The target is the nucleotide exchange factor GrpE from Acidobacteriota.

Target sequence: MTDELPKTLDVALSALAELAVEWWRLERWAGAAEESSPQARHAARRLGRFLSEHGLEVLDVTGRPYEPGLAVEVLDAFEDRLLPVGSQVVDETVAPVVLYRGAVVRHGQVVVRRNS

Starting binder: KKKKKKKKKKKKEKKIKKRFKEYFERFIKLYPNKEKIPPSALPAVGLALRILSILFRLVFNPESDNVSMTVSGLEELAEIAKDLLDAFIAMAQ

In silico complex, binder last:
Amino acid sequence: MTDELPKTLDVALSALAELAVEWWRLERWAGAAEESSPQARHAARRLGRFLSEHGLEVLDVTGRPYEPGLAVEVLDAFEDRLLPVGSQVVDETVAPVVLYRGAVVRHGQVVVRRNS
Amino acid sequence: KKKKKKKKKKKKEKKIKKRFKEYFERFIKLYPNKEKIPPSALPAVGLALRILSILFRLVFNPESDNVSMTVSGLEELAEIAKDLLDAFIAMAQ
């Protein structure tokens, strides 16, 4: 963004990152719920565009191989014999990874499946 | 000196904060009528409350400020909050 406007307010990046997490949850609800309204879906899309225009993006990592470089906290794990032995994948994204202008500013939270 | 420019900026800040406070107060008044909200919409109402709470903190209790946002950006965010609130109020009726 440019510094062309004298009318600005400083806002906390951590609050914007929290908003991005809640927006991601809202979008998932709006996409899945039979009773979601067109107005709620429209507001969710507007919020998503707003966040993106301000440099905030989220990453849903469900189904990706889990590896130590993934910016997530593992909340829980369970066994899955269908996976190759020694492998681990993200079963569920509970909270997405939040990026601000390409840099991780909030770790995601996941549940993993593994075959030990 | 710089009194008038600071006064204008503070007045616009107060207007934005008042708008968010009104939206938050409208939403918490909806909460006592939760029996009218369809059970399938209760998770979305919870999300709306969390979103409004975050927006309130963003505007009223800024911490270590890391991002500069225009007043027009904050006004757009207020409009989005209003649209979201109106959508959930409609689902409750």

All structures and changes in binding described here are computed predictions, not laboratory measurements.

The first candidate changes binder leucine 55 to tyrosine, arginine 57 to histidine, leucine 77 to glycine and isoleucine 80 to methionine. This mutant should bind far less avidly than the starting design, our current lead. It has no reliable docked structure, so only the original contacts can guide us. Arg57 forms a salt bridge with target Glu18, Leu77 and Ile80 cover target Phe50, and Leu55 grazes target Leu19. Losing the charge or putting glycine in a helix could each be costly.

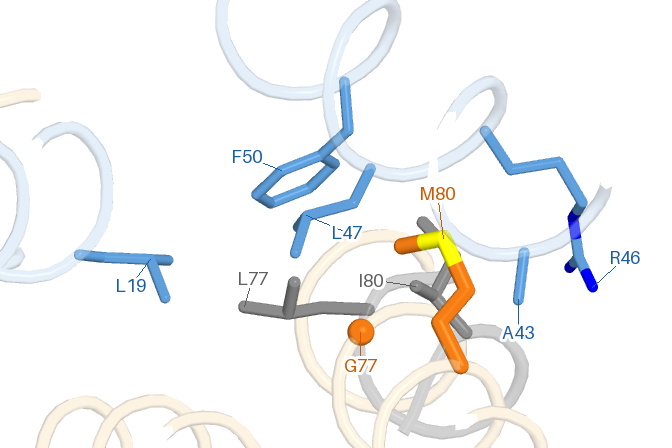
Isoleucine 80 to methionine and leucine 77 to glycine near target Arg46, Leu47 and Phe50, with old side chains gray, new ones orange and target residues blue. These views use one predicted model apiece and draw its polar contacts as dashes; the text counts only contacts that most of the models share.

Next come glutamate 13 to lysine, arginine 50 to valine, asparagine 66 to lysine and methionine 69 to phenylalanine. Against the current lead, this variant is predicted to bind much more weakly, and its placement is also uncertain. Valine cannot reproduce the salt bridge from Arg50 to target Glu22, and Met69 occupies a largely hydrophobic pocket formed by target Val11, Leu16, Phe50 and His54. Which mutation matters is unresolved.

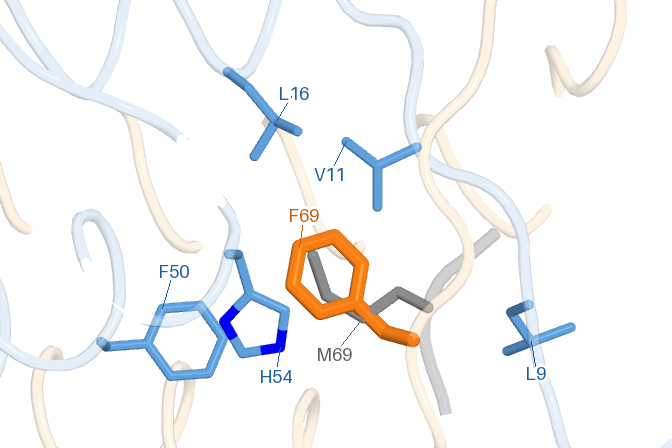
Methionine 69 to phenylalanine among target Val11, Leu16, Phe50 and His54.

Methionine 69 to tryptophan, on its own, weakens predicted affinity. The residue keeps its strand-pairing backbone hydrogen bond to target Leu9, and the larger ring extends to target Leu56. However, binder Val67 loses target Leu16, Leu47 loses target Arg25, and Phe88 loses target Trp29. Accommodating the ring may shift the rest of the binder.

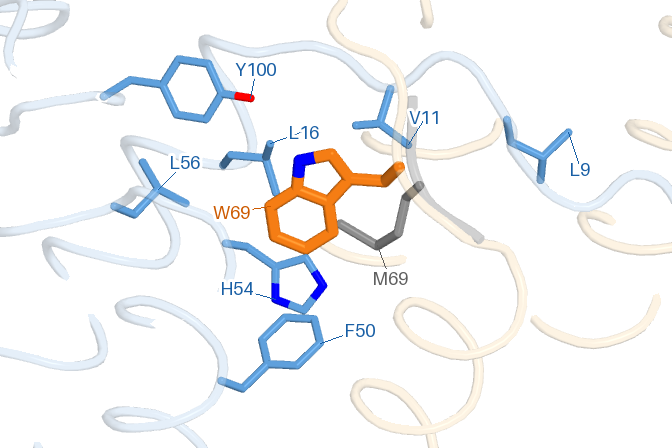
Methionine 69 to tryptophan with target Leu9, Phe50, His54 and Leu56.

Under serine 40 to alanine, leucine 58 to glycine, asparagine 66 to threonine and valine 71 to leucine, computed affinity hardly moves, and the current lead stays. Position 40 loses its hydrogen bond to target Glu35, while loop position 58 trades hydrophobic contacts for a backbone hydrogen bond to target Ala12. Thr66 settles against target Asp10 and Val11, and Leu71 reaches target Leu5 and Leu9. Gains and losses may cancel.

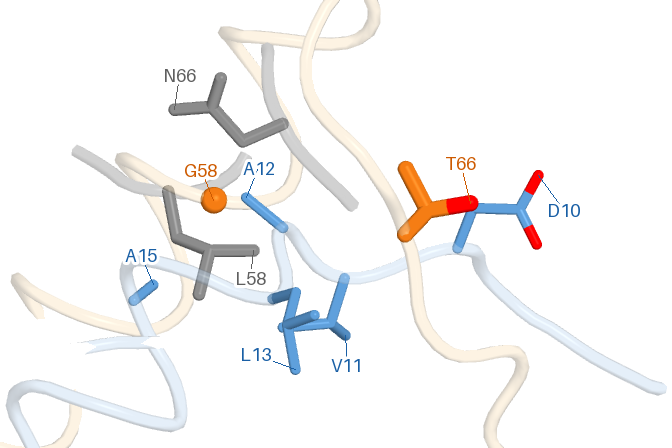
Leucine 58 to glycine and asparagine 66 to threonine near target Asp10, Val11 and Ala12, with the old binder superposed on the new pose.

The candidate with aspartate 65 to serine, glutamate 79 to arginine, isoleucine 80 to leucine and phenylalanine 88 to tyrosine should bind less avidly than the current lead. On the binder's third helix, Arg79 now faces target Arg46, replacing a salt bridge with like charges. Leu80 exchanges target Phe50 for Ala43, and Tyr88 leaves target Trp29. Any of these could contribute, whereas Ser65 remains peripheral.

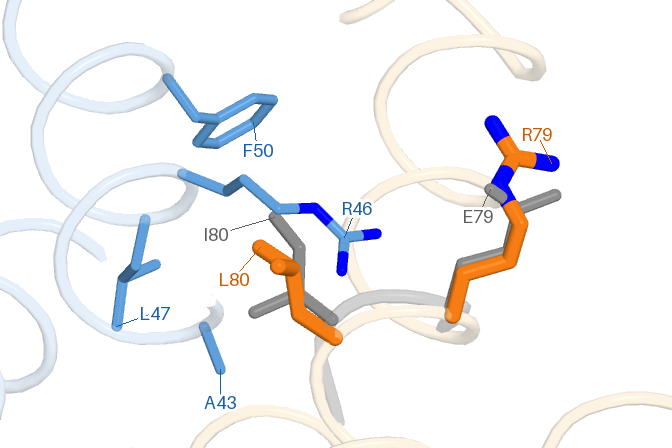
Isoleucine 80 to leucine and glutamate 79 to arginine beside target Ala43, Arg46 and Phe50.

Now take glutamate 13 to aspartate, arginine 50 to lysine, isoleucine 54 to tyrosine and valine 67 to leucine. This variant is also predicted to be weaker. Lys50 still touches target Glu22, but without the salt bridge, and Tyr54 trades target Ala15 for Glu22. Leu67 keeps the valine's partners, and Asp13 only brushes the target. The lost ion pair is a plausible cause, though it is not isolated.

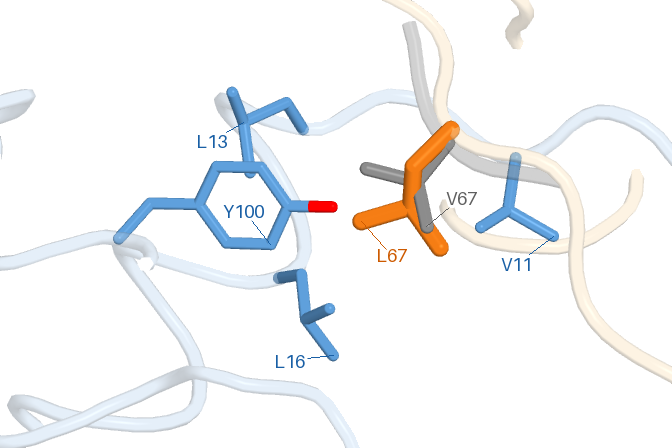
Valine 67 to leucine among target Val11, Leu13, Leu16 and Tyr100.

Leucine 55 to alanine leaves predicted affinity essentially as it is, and the current lead stays. This second-helix leucine only skims target Leu19, and alanine makes no consistent contact, so the large side chain seems dispensable here.

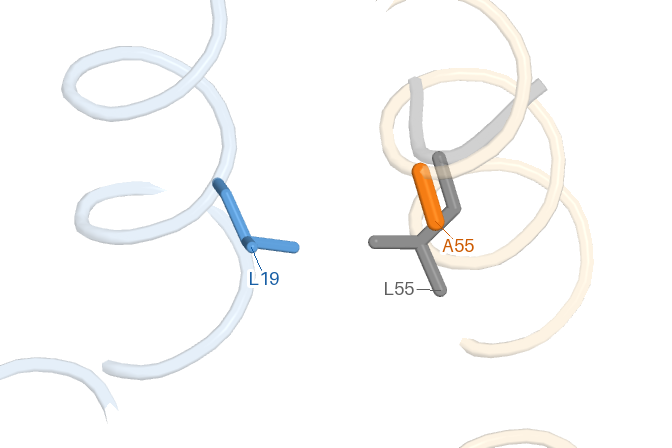
Leucine 55 to alanine near target Leu19.

With lysine 12 to isoleucine, phenylalanine 60 to glutamine, asparagine 66 to threonine and methionine 69 to tryptophan, modelled affinity rises, and this candidate becomes the current lead. Ile12 gives the binder's first helix a hydrophobic hold on target Pro6 and Leu9, where lysine had no steady partner. Thr66, a residue well suited to strands, lies against target Asp10 and Val11. Trp69 again reaches target Leu56, and Gln60 grazes target Ala12. Since tryptophan alone was unfavorable, the gain appears to need its companions, though we cannot say which.

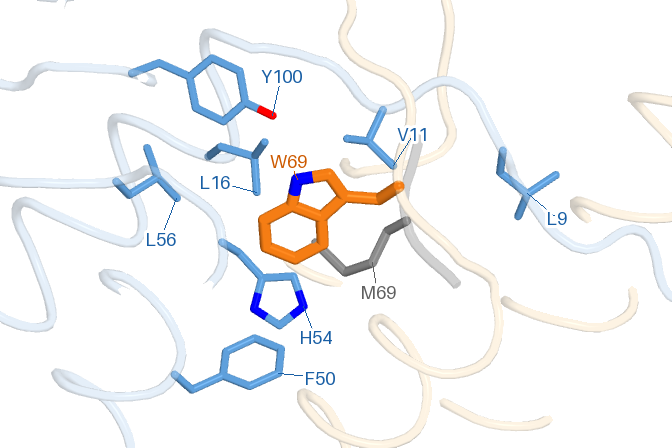
Methionine 69 to tryptophan with target Val11, Leu16, Phe50 and Leu56.

The mutant carrying serine 40 to lysine, glutamine 60 to arginine, leucine 84 to tyrosine and phenylalanine 88 to leucine should bind less avidly than the current lead. Lys40 gains a salt bridge to target Glu35, while positions 60 and 84 keep their partners. But Leu88 loses the phenylalanine's contacts with target Leu26, Trp29 and Ala40, and binder Ile51 slips off target Leu19. The new ion pair may not repay that hydrophobic loss.

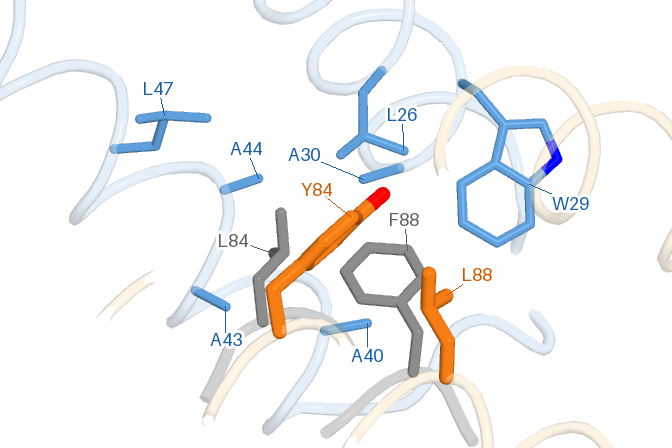
Leucine 84 to tyrosine and phenylalanine 88 to leucine near target Leu26, Trp29, Ala40 and Ala43.

Consider lysine 8 to tyrosine, leucine 47 to methionine, leucine 77 to histidine and phenylalanine 88 to leucine. This variant is predicted to bind far more weakly than the current lead. Tyr8 gains target Leu5 and Pro6, and Met47 adds target Arg25 and Trp29. Yet Leu88 again disengages, and His77 keeps target Phe50 but loses Leu19. A polar ring may sit poorly on that hydrophobic patch.

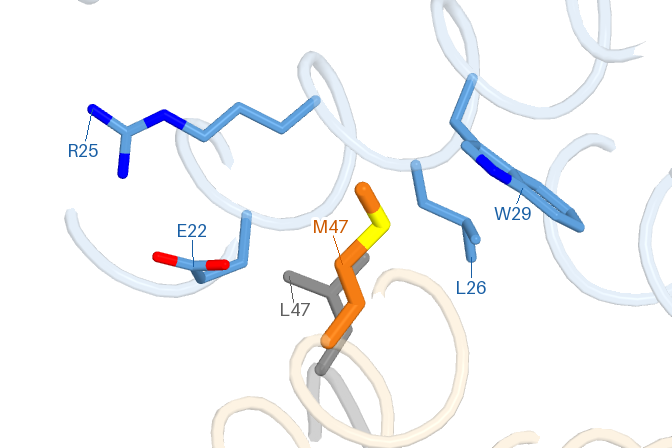
Leucine 47 to methionine beside target Arg25, Leu26 and Trp29.

Valine 67 to phenylalanine alone sharply weakens predicted affinity. This strand residue keeps its backbone hydrogen bond to target Val11 and its contact with target Tyr100, and even adds target Leu16. The contacts do not readily explain the drop, although the ring may be too bulky for the space beside Trp69.

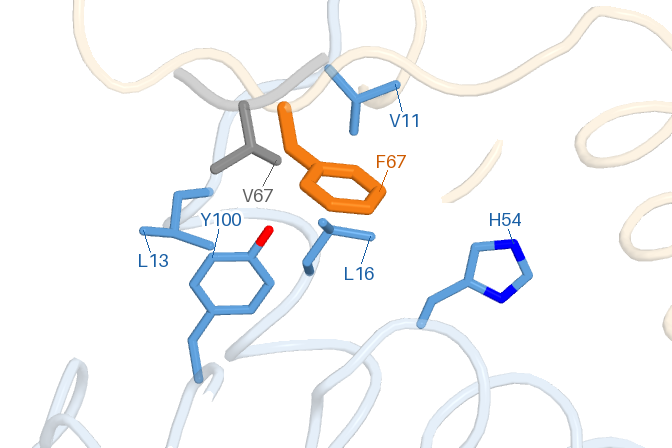
Valine 67 to phenylalanine among target Val11, Leu16 and Tyr100.

Under leucine 58 to lysine, computed affinity falls steeply. The leucine nestles against target Val11, Ala15 and Leu16 and makes a backbone hydrogen bond to target Ala12, and lysine retains none of this. Glycine was tolerated here in an earlier combination, so the trouble is probably a charge at a hydrophobic site more than the missing leucine.

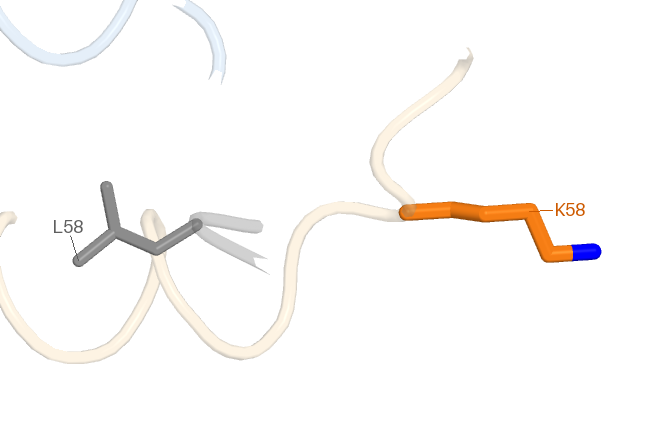
Leucine 58 to lysine, with the old binder superposed on the new pose and no target residue close enough to draw.

The aspartate 65 to proline mutant should bind more avidly, and it becomes the current lead. The backbone hydrogen bond to target Leu13 persists, while binder Ser68 gains a hydrogen bond to target Asp10 and binder Ile51 reaches target Leu47. Proline restricts the backbone, so it may hold this loop ready for the adjoining strand to pair with the target.

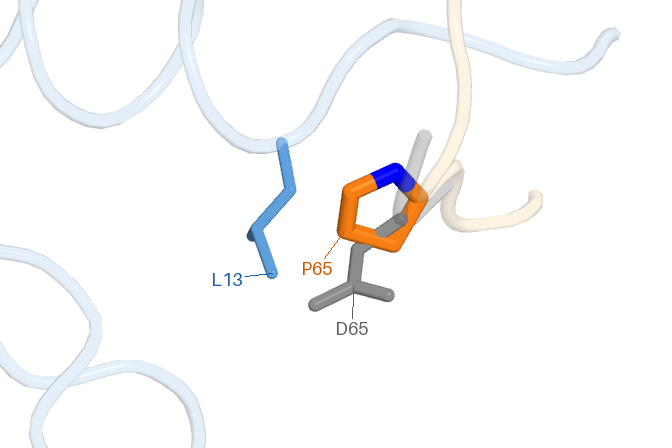
Aspartate 65 to proline beside target Leu13.

Next are lysine 8 to leucine, isoleucine 12 to alanine, leucine 55 to proline and leucine 77 to isoleucine. This variant is predicted to bind much more weakly than the current lead. Position 8 loses a salt bridge to target Glu4 and Ala12 no longer reaches target Pro6, although Ile77 adds target Leu47. Pro55 leaves target Leu19, and binder Arg50 loses its salt bridge to target Glu22. As alanine was tolerated at 55, proline may be distorting the second helix.

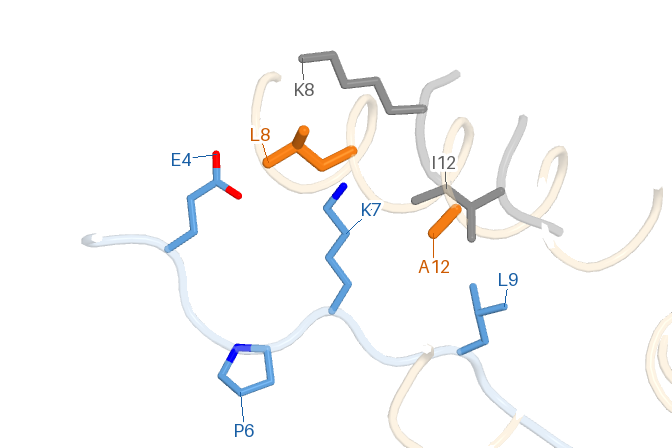
Lysine 8 to leucine and isoleucine 12 to alanine near target Glu4, Pro6 and Leu9.

Combining phenylalanine 56 to valine, glycine 73 to alanine, leucine 74 to isoleucine and glutamate 79 to aspartate improves predicted affinity, and all four mutations enter the current lead. Ala73 rests against target His54, which glycine scarcely reached, and may also steady the third helix. Ile74 keeps target Leu9 and Val11, and position 56 stays out of the interface. Asp79 gives up the salt bridge to target Arg46, so that pair seems dispensable. No single mutation can be credited.

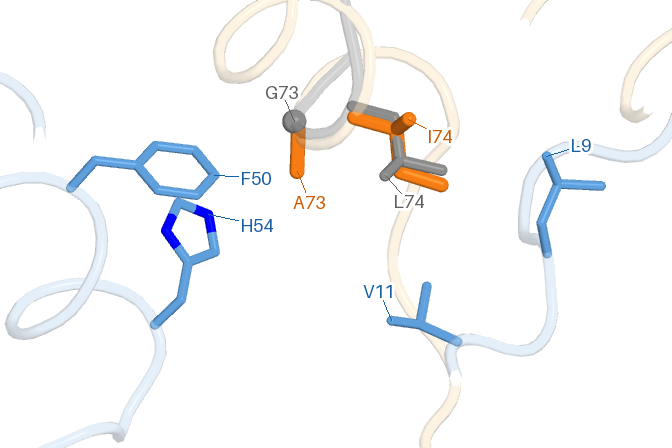
Leucine 74 to isoleucine and glycine 73 to alanine near target Leu9, Val11 and His54.

Under lysine 4 to arginine, arginine 57 to lysine, valine 67 to phenylalanine and tryptophan 69 to threonine, modelled affinity drops far below the current lead's. Lys57 preserves the salt bridge to target Glu18, but Arg4 loses the one to target Glu4. Thr69 hydrogen-bonds to target His54 yet abandons target Leu16, Phe50, Leu56 and Tyr100. Phe67, already unfavorable alone, moves toward His54. Shrinking its neighbor does not rescue it in this combination, perhaps because the pocket is left underfilled.

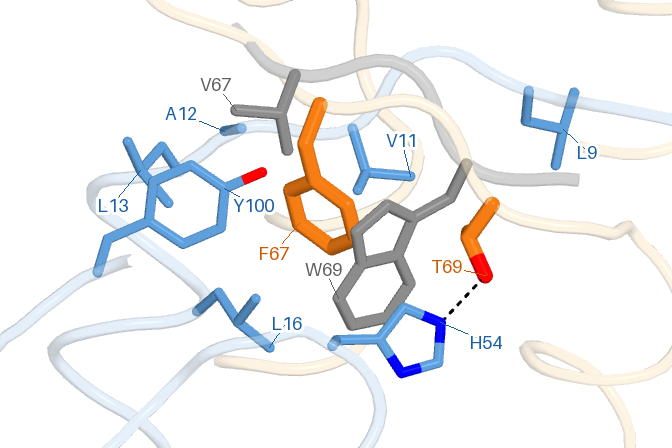
Tryptophan 69 to threonine and valine 67 to phenylalanine among target Val11, Leu16, His54 and Tyr100.

The best design overall is the fifteenth candidate, predicted to bind far better than the start, with a confidently modelled interface. It carries Ile12, Val56, Gln60, Pro65, Thr66, Trp69, Ala73, Ile74 and Asp79.

Final binder: KKKKKKKKKKKIEKKIKKRFKEYFERFIKLYPNKEKIPPSALPAVGLALRILSILVRLVQNPESPTVSWTVSAIEELADIAKDLLDAFIAMAQ

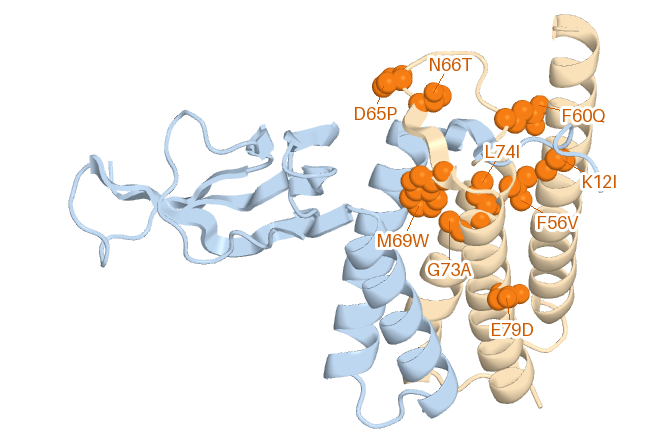
The final complex, with the target pale blue, the binder pale orange and side chains that differ from the start as orange spheres.

For this target, the predictions favor a short binder strand flanked by hydrophobic helical faces. Binder positions 65, 67, 69 and 71 make backbone hydrogen bonds to target Leu13, Val11, Leu9 and Lys7. Proline suits 65 and compact valine suits 67. Position 69 appears to need a sizeable hydrophobic residue against target Leu16 and Phe50, though tryptophan succeeds only in combination.

On the helices, the favored designs place binder Ile12 on target Pro6 and Leu9, Ala73 on target His54, Ile51 and Ile54 on target Leu19, and Leu77 and Ile80 on target Phe50. Binder Arg50, Arg57 and Asp83 complement target Glu22, Glu18 and Arg46, respectively.

The clearest things to avoid are phenylalanine at 67 and lysine at 58. Less certainly, since they appear only in combinations, the predictions disfavor proline at 55, glycine or histidine at 77, leucine or tyrosine at 88, replacing Arg50, and a positive charge facing target Arg46.